Interviewer: The target is a bacterial phosphate ABC transporter substrate-binding protein: MKTAIIIFLSTIMLSTLSSADEYVVISNPKMKDLSTTQIKAIFLKKITVIDSINAVPVNLGAMDPIREKFENKIVEMNFERLKSYWTKEHYIGKRPPVSMQSEESVKTFIKNVEGAIGYINAKNLDNSVKVLYRWSE

The starting antibody Fv, numbered sequentially along each chain, is: VH: EVQLVQSGAEVKKPGASVKVSCKASGYTFTSYYIHWVRQAPGQGLEWIGYIIVLIRIPTYARKFQGRVTMTADTSTSTVYMELSSLRSEDTAVYYCARSSLFEPSGLDYWGQGTLVTVSS VL: DVQVTQSPSSLSASVGDRVTITCRSSQSLESPEGFGYLSWYLHKPGKAPQLLIYEVSFRASGVPDRFSGSGSGTDFTLTISSLQPEDFATYYCQQSLSVPWTFGQGTKVEIK

Co-folded model of the target and the binder:
């Protein structure tokens, strides 16, 4: 009885490059490229016009975790600083950005409103909007 | 002056549908949400949903998901709410009301209400 | 869902009385946009509801200054400083932090 021992070394290195979730700042296609400093200034309503186009910043809802990520990364303010900022700005007639309760509403608003700027998870990105900035968490 | 004028009272049988209109005037129609709120006899106010008129995207309370449809017609400045598969507990006064898209305002103007009666 | 609960369910009062209605939320209604996600409404039978207060403490246009709102976090109050004959109605608080928007059960203010 001949016993043939065949040793198969099967090293399937199925390594997926793990990446954090990716997020995008998006705009109406008519908006030019902007720096993160300009995006921050738009969301704080310190800049309201770019190249004769009224800038229209759009937030996700207050409970959306993507909003907290964007505010920390781009606006560089936490909840308490933002509350204090907008409470003070109220007295000179400045109101915070409009809020949308879904990423789909944000995309549709940005597609249809000249000068609109917002943010979504990159997985929900399509070619109807322009990407201004991209980051990972 | 801001006005929201609703269609007249409806009497329906169980299983039917009803479509209530809300015609807006005196303001920029696309700068507002239109909400629908109802009050059943002896009950409080119940939020049904809203539509973002500018982008025509509705959002519904989970209780009504699958039975309600909200649409907007900017050429006539009119929002519609259609409620299907009616039951007797859908008997209520249905209100439309607006809120500002661009700043907090609450539900600052309301339609006169539309009584929908569902009876066998 | 965010729930709001009013207290009391009903009260009897006379013209000139100070009336206080409370609203408690199941979670904080604090806002990074400013003051908070709470509104108050007055409702009389056969009439549409009327906005009294938005963003916790701001009176709607045309609302008399005897109506005031206050509070923060989960606890909010509507105060009528001197009740008038036209103020006998049902009052509702309402949260707008998240969908579904929800109303309190209502507080009926009746003439004594």
């Amino acid at each position: 009885m001949k016993t043939a021992i065949i040793i198969f070394l099967s090293t399937i290195m199925l390594s997926t490059l793990s990446s954090a979730d990716e997020y995008v700042v998006i705009s109406n296609p008519k908006m030019k490229d902007l720096s993160t400093t300009q995006i921050k200034a738009i969301f704080l309503k310190k800049i309201t016009v770019i190249d004769s186009i009224n800038a229209v910043p759009v937030n996700l809802g207050a409970m959306d975790p993507i909003r907290e990520k964007f505010e920390n990364k781009i606006v560089e303010m936490n909840f308490e600083r933002l509350k204090s900022y907008w409470t003070k700005e109220h007295y000179i007639g400045k109101r915070p950005p409009v809020s949308m309760q879904s990423e789909e509403s944000v995309k549709t608003f940005i597609k249809n409103v000249e000068g609109a700027i917002g943010y979504i998870n990159a997985k929900n990105l399509d070619n109807s909007v322009k990407v201004l900035y991209r980051w990972s968490e | 002056e801001v006005q929201l004028v609703q269609s007249g009272a409806e009497v329906k049988k169980p299983g039917a549908s009803v479509k209530v209109s809300c015609k807006a005037s005196g303001y920029t129609f696309t700068s507002y949400y239109i909400h629908w709120v109802r009050q059943a006899p002896g009950q409080g106010l119940e939020w049904i949903g809203y539509i973002i008129v500018l982008i025509r995207i509705p959002t519904y309370a989970r209780k009504f998901q699958g039975r309600v449809t909200m649409t907007a017609d900017t050429s006539t400045s009119t929002v519609y709410m259609e409620l299907s598969s009616l039951r007797s507990e859908d008997t209520a006064v249905y209100y439309c009301a607006r809120s500002s898209l661009f700043e907090p305002s609450g539900l600052d103007y309301w339609g006169q209400g539309t009584l929908v009666t569902v009876s066998s | 869902d965010v729930q709001v609960t009013q207290s009391p369910s009903s009260l009897s009062a006379s013209v000139g009385d100070r009336v206080t209605i409370t609203c408690r939320s199941s979670q904080s209604l604090e806002s990074p946009e400013g003051f908070g996600y709470l509104s108050w409404y007055l409702h009389k039978p056969g009439k549409a509801p009327q906005l009294l207060i938005y963003e916790v403490s701001f009176r709607a246009s045309g609302v008399p200054d005897r109506f005031s709102g206050s509070g923060s976090g989960t606890d909010f109050t509507l105060t009528i400083s001197s009740l008038q004959p036209e103020d006998f109605a049902t009052y509702y608080c309402q949260q707008s932090l998240s969908v579904p928007w929800t109303f309190g059960q209502g507080t009926k203010v009746e003439i004594k």

Designer: All structures and binding effects here are computed predictions, not measurements.

Interviewer: The first mutant is H:F102I + L:F58G, with H: and L: marking the heavy and light chains and target residues left unprefixed. H:Phe102 grazes Pro96, Val98 and Phe109, while L:Phe58 rests against His90. What happens?

Designer: Predicted affinity is about the same, so the starting design remains our reference. Neither new residue keeps a steady contact, suggesting that both rings are dispensable in this design.

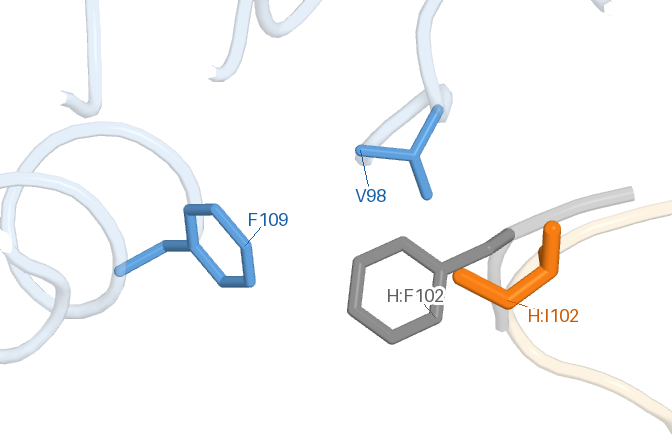
H:F102I near Val98 and Phe109, with the old side chain gray, the new one orange and target residues blue. Throughout, dashed lines are the polar contacts of just the one model drawn; the text goes by what most predictions agree on, which may be fewer bonds.

Interviewer: What about H:I55Y + L:F35G? H:Ile55, in CDR-H2, lies against Ser105, Thr108 and Phe109, and L:Phe35, in CDR-L1, against Thr87 and His90.

Designer: Predicted affinity is far lower, and the complex cannot be placed reliably. Tyrosine may crowd one helical patch while glycine uncovers the other, but their effects cannot be separated.

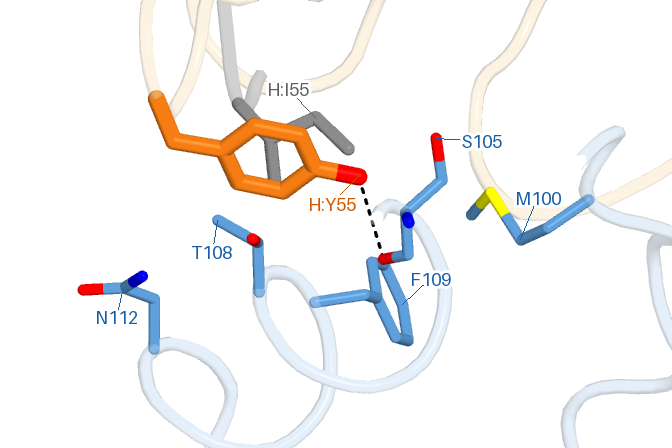
H:I55Y with target residues Ser105, Thr108, Phe109 and Asn112.

Interviewer: In H:P104E + L:P32F, two prolines go. H:Pro104, in CDR-H3, brushes Arg95, and L:Pro32 sits against Ala62 and Phe79.

Designer: This is expected to reduce affinity greatly. No trustworthy binding arrangement emerges. Proline restricts the backbone, so either loop may lose its shape, or phenylalanine may simply be too large.

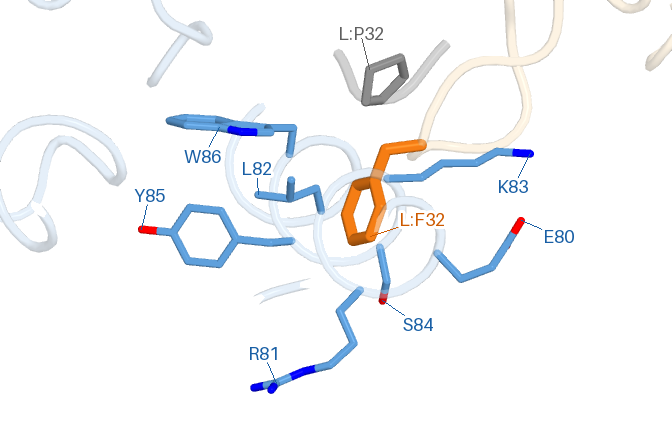
L:P32F overlaid on the reference pose, near target residues Leu82, Lys83 and Trp86.

Interviewer: And H:I52F + L:S98D? H:Ile52 lightly touches Met100 and Ser105, and L:Ser98, in CDR-L3, just reaches Met63.

Designer: Predicted affinity is much lower, with the docking too uncertain to read contacts. A bulky ring near Met100 or a charge beside nonpolar Met63 could be responsible.

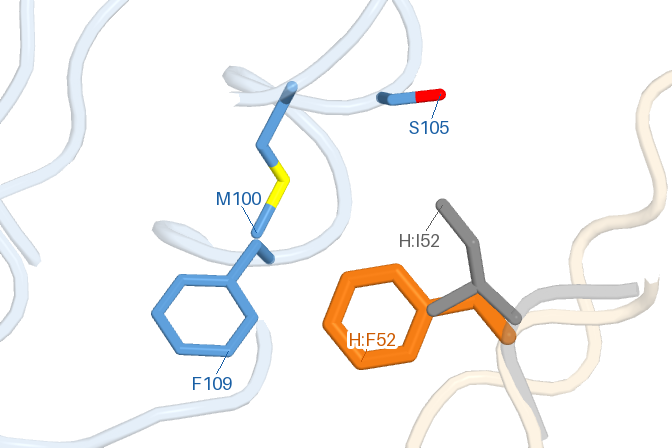
H:I52F with target residues Met100, Ser105 and Phe109.

Interviewer: L:E33D + L:S98A edits that serine near Met63 too. L:Glu33 forms a salt bridge with Arg67, lies against Pro96 and hydrogen-bonds to Ser99.

Designer: Predicted affinity is higher, and this becomes the reference. L:Asp33 keeps Arg67 and Pro96 but loses the hydrogen bond, while L:Ala98 still grazes Met63. The contacts don't explain the gain. Perhaps the shorter acid sacrifices less flexibility on binding, or alanine better suits methionine.

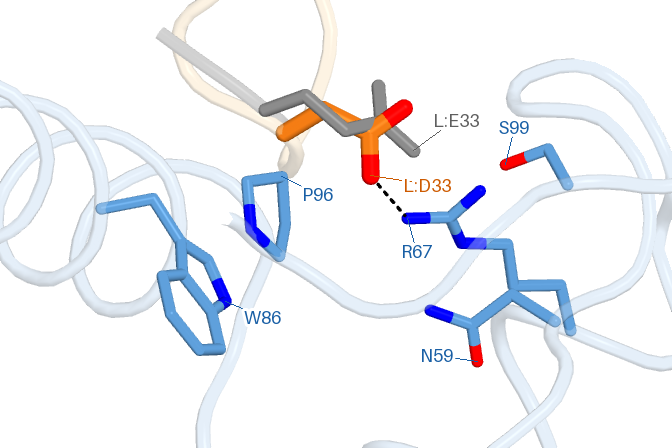
L:E33D with target residues Arg67, Pro96 and Ser99.

Interviewer: How does H:I52Q + H:F102E fare? H:Ile52 skims Met100 and Ser105, and H:Phe102 has no steady partner in this reference.

Designer: It is expected to reduce affinity. H:Gln52 brushes Met100 and Phe109, H:Glu102 brushes Val98, and neighbouring H:Leu101 loses its packing against Val98. Polar side chains probably suit this hydrophobic patch poorly.

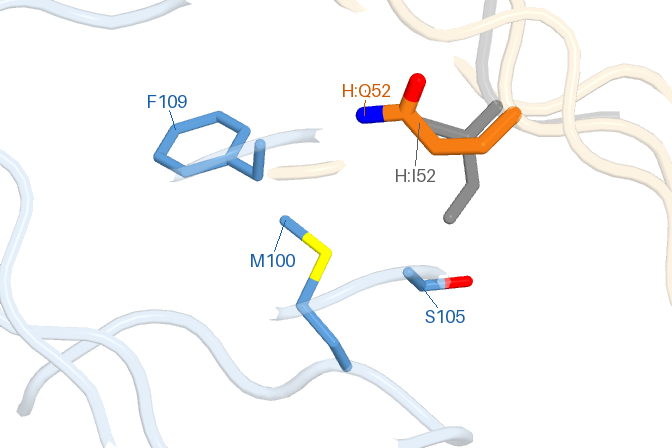
H:I52Q with target residues Met100, Ser105 and Phe109.

Interviewer: Take L:S31M + L:A98Y. L:Ser31 has glancing contacts with Ala62, Phe79 and Lys83, as L:Ala98 does with Met63.

Designer: Predicted affinity is far lower, and no dependable pose results. Both edits enlarge small residues close to the target, so crowding at either site is plausible.

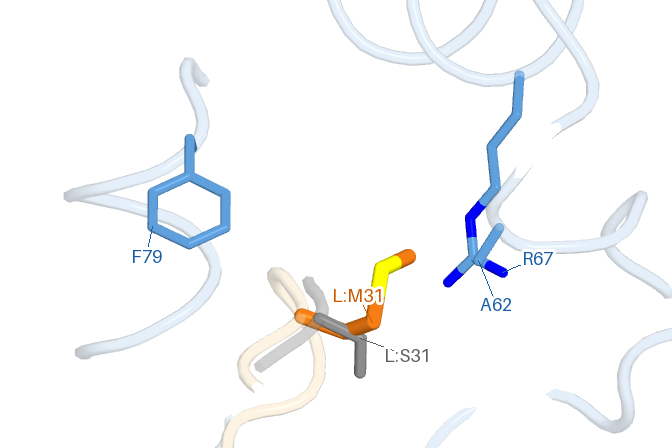
L:S31M with target residues Ala62, Arg67 and Phe79.

Interviewer: H:S100A + H:P104Q changes two CDR-H3 residues, neither in steady contact with the target now. What follows?

Designer: The pair is expected to enhance affinity, and both edits join the reference. Neither new residue holds a contact either, so any explanation is indirect, perhaps a change in loop shape. It does show that proline is not required at H:104.

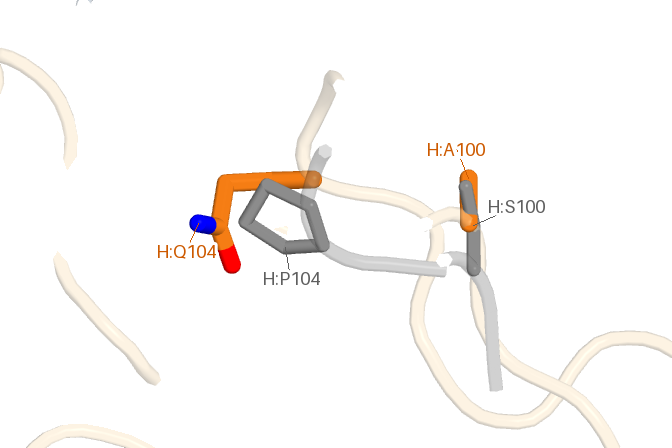
H:S100A + H:P104Q, with no target residue close enough to draw.

Interviewer: And H:S31N + L:E30D? H:Ser31, in CDR-H1, has no stable contact, while L:Glu30 leans on Phe79 and pairs with Lys83.

Designer: Predicted affinity is essentially unchanged, so the reference stays. H:Asn31 finds no partner, and L:Asp30 keeps both the packing and the salt bridge. Either acid seems able to reach the lysine.

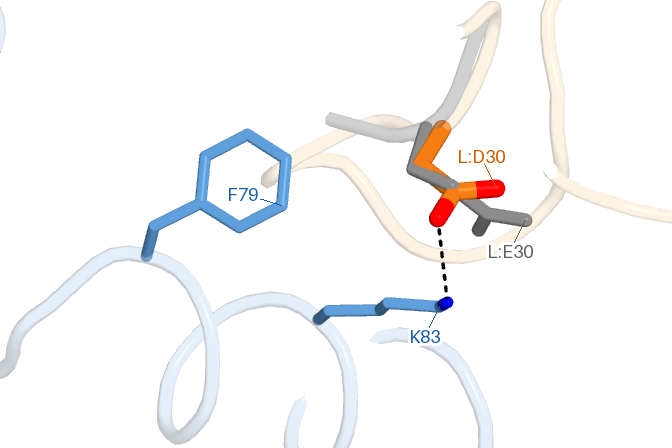
L:E30D with target residues Phe79 and Lys83.

Interviewer: In H:I57V + L:Y37K, H:Ile57 rests on Thr108. L:Tyr37 met Ala62 in the starting design but has no steady contact now.

Designer: Predicted affinity is higher, making this the new reference. H:Val57 keeps Thr108, L:Lys37 has no lasting partner, and H:Ile55 gains packing against Asn112. The smaller valine may let CDR-H2 settle against the helix, although the lysine could also contribute.

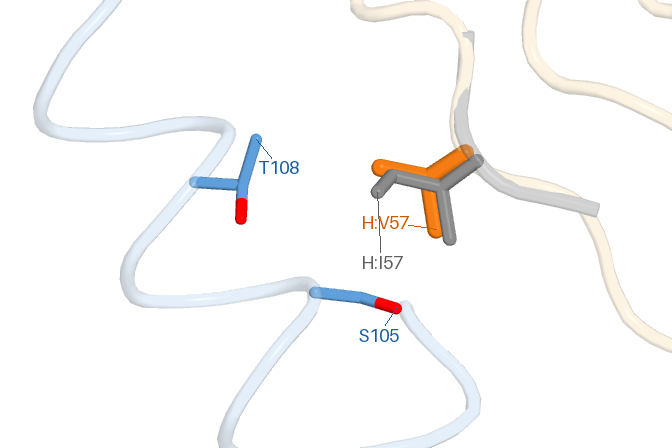
H:I57V with target residues Ser105 and Thr108.

Interviewer: What of H:L54W + H:L101V? H:Leu54 lies against Phe109, and H:Leu101 against Val98.

Designer: Here predicted affinity is lower. Both replacements keep those partners and H:Val57 gains Ser105, but H:Phe102 loses the packing it has against Phe109 in the reference. Tryptophan might displace that ring, or the shorter valine might shift CDR-H3.

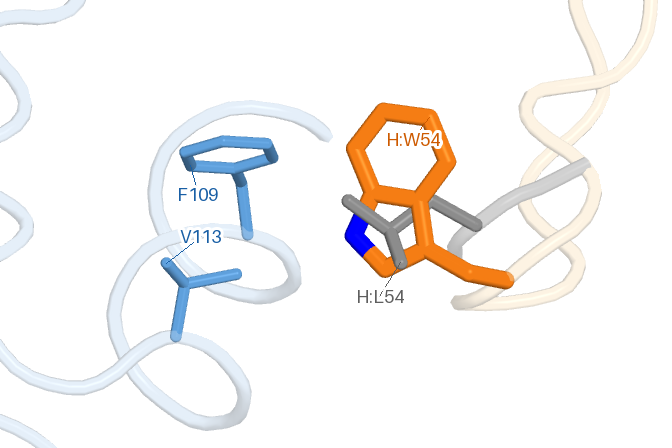
H:L54W with target residues Phe109 and Val113.

Interviewer: Consider H:Y50L + L:D33V. H:Tyr50 just reaches Gln101, and L:Asp33 pairs with Arg67 while touching Pro96.

Designer: These edits are expected to reduce affinity sharply. H:Leu50 still grazes Gln101, and L:Val33 keeps Pro96 but cannot form the salt bridge. H:Ile55 loses Asn112 and L:Pro32 loses Ala62, though H:Tyr33 gains a hydrogen bond to the Ser99 backbone. Leaving Arg67 without its acid is the likeliest cause, but that edit is not isolated.

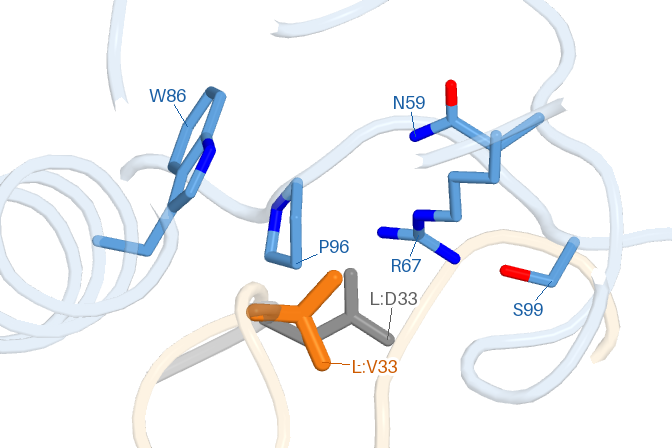
L:D33V with target residues Arg67, Trp86 and Pro96.

Interviewer: How about H:V57L + L:F58L, where H:Val57 sits on Thr108 and L:Phe58, in CDR-L2, on His90?

Designer: Predicted affinity holds about level, and neither edit is kept. H:Leu57 reaches both Ser105 and Thr108, while L:Leu58 only skims His90. A small gain and loss may cancel, or both positions may be tolerant.

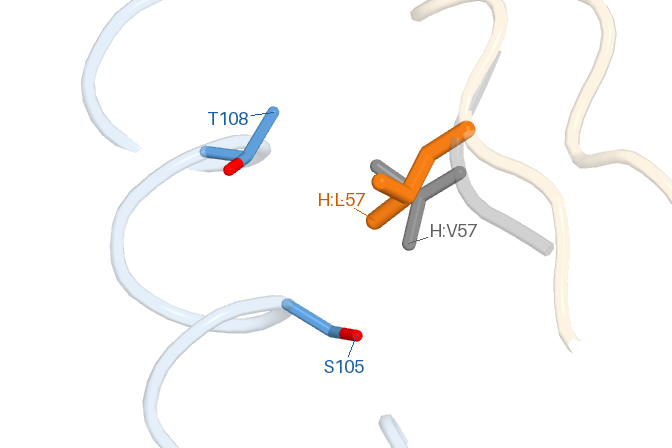
H:V57L with target residues Ser105 and Thr108.

Interviewer: And H:L101I + L:P32L? H:Leu101 contacts Val98, while L:Pro32 nestles against Ala62, Phe79 and Leu82.

Designer: Predicted affinity is far lower. H:Ile101 only brushes Val98, and L:Leu32 trades Ala62 for Lys83. New hydrogen bonds link the L:Ser31 and L:Gly34 backbones to Lys83, and L:Asp33 to Ser99, but L:Asp33 loses Pro96 and H:Ile55 loses Asn112. CDR-L1 seems to shift, and the added bonds apparently cannot repay the lost packing.

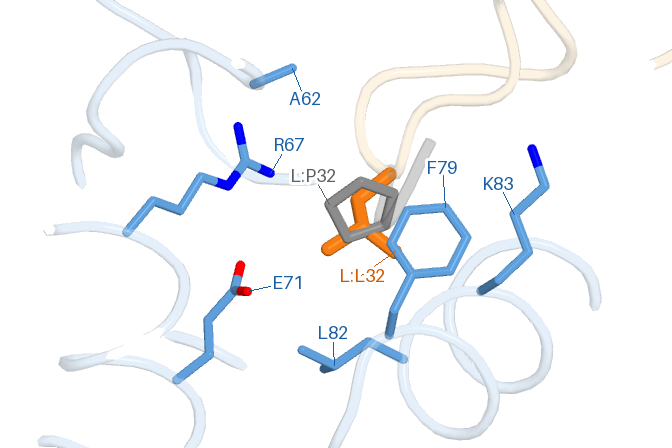
L:P32L with target residues Ala62, Phe79, Leu82 and Lys83.

Interviewer: Which design is best overall?

Designer: The one carrying H:I57V + H:S100A + H:P104Q + L:E33D + L:Y37K + L:S98A. Its predicted affinity is far higher than the starting design's, and its interface is confidently modelled. Its sequence is: VH: EVQLVQSGAEVKKPGASVKVSCKASGYTFTSYYIHWVRQAPGQGLEWIGYIIVLIRVPTYARKFQGRVTMTADTSTSTVYMELSSLRSEDTAVYYCARSALFEQSGLDYWGQGTLVTVSS VL: DVQVTQSPSSLSASVGDRVTITCRSSQSLESPDGFGKLSWYLHKPGKAPQLLIYEVSFRASGVPDRFSGSGSGTDFTLTISSLQPEDFATYYCQQSLAVPWTFGQGTKVEIK

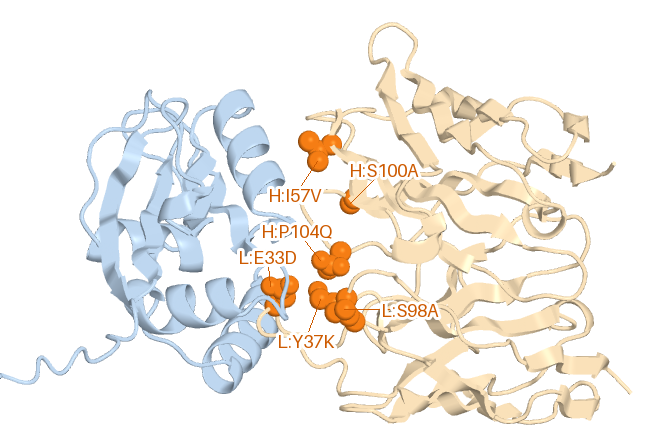
The final complex, with the target pale blue, the binder pale orange and side chains that differ from the start as orange spheres.

Interviewer: So what does this target want from a binder?

Designer: The predictions favor hydrophobic packing supported by well-placed acids. On the heavy chain, mid-sized aliphatic residues do much of the packing: H:Ile52 on Met100, H:Leu54 on Phe109, H:Ile55 on Thr108, Phe109 and Asn112, H:Val57 on Thr108, and H:Leu101 on Val98. On the light chain, L:Pro32 fits against Ala62, Phe79 and Leu82, the L:Phe35 ring covers Thr87, His90 and Tyr91, L:Leu97 meets Met63, and L:Val99 meets Gln101.

The favored design also pairs L:Asp33 with Arg67, L:Glu30 with Lys83, where aspartate appears to serve too, and the unedited H:Glu103 with Arg95. Small residues seem preferable at L:31 and L:98, while H:57 and L:58 look more forgiving.

Since the edits come in pairs, blame for any single one is tentative. Still, the predictions argue against large aromatics at H:52, H:54 and H:55, polar residues facing Val98 and Met100, replacing L:Pro32 or H:Leu101, stripping the ring from L:35, and removing the acid at L:33.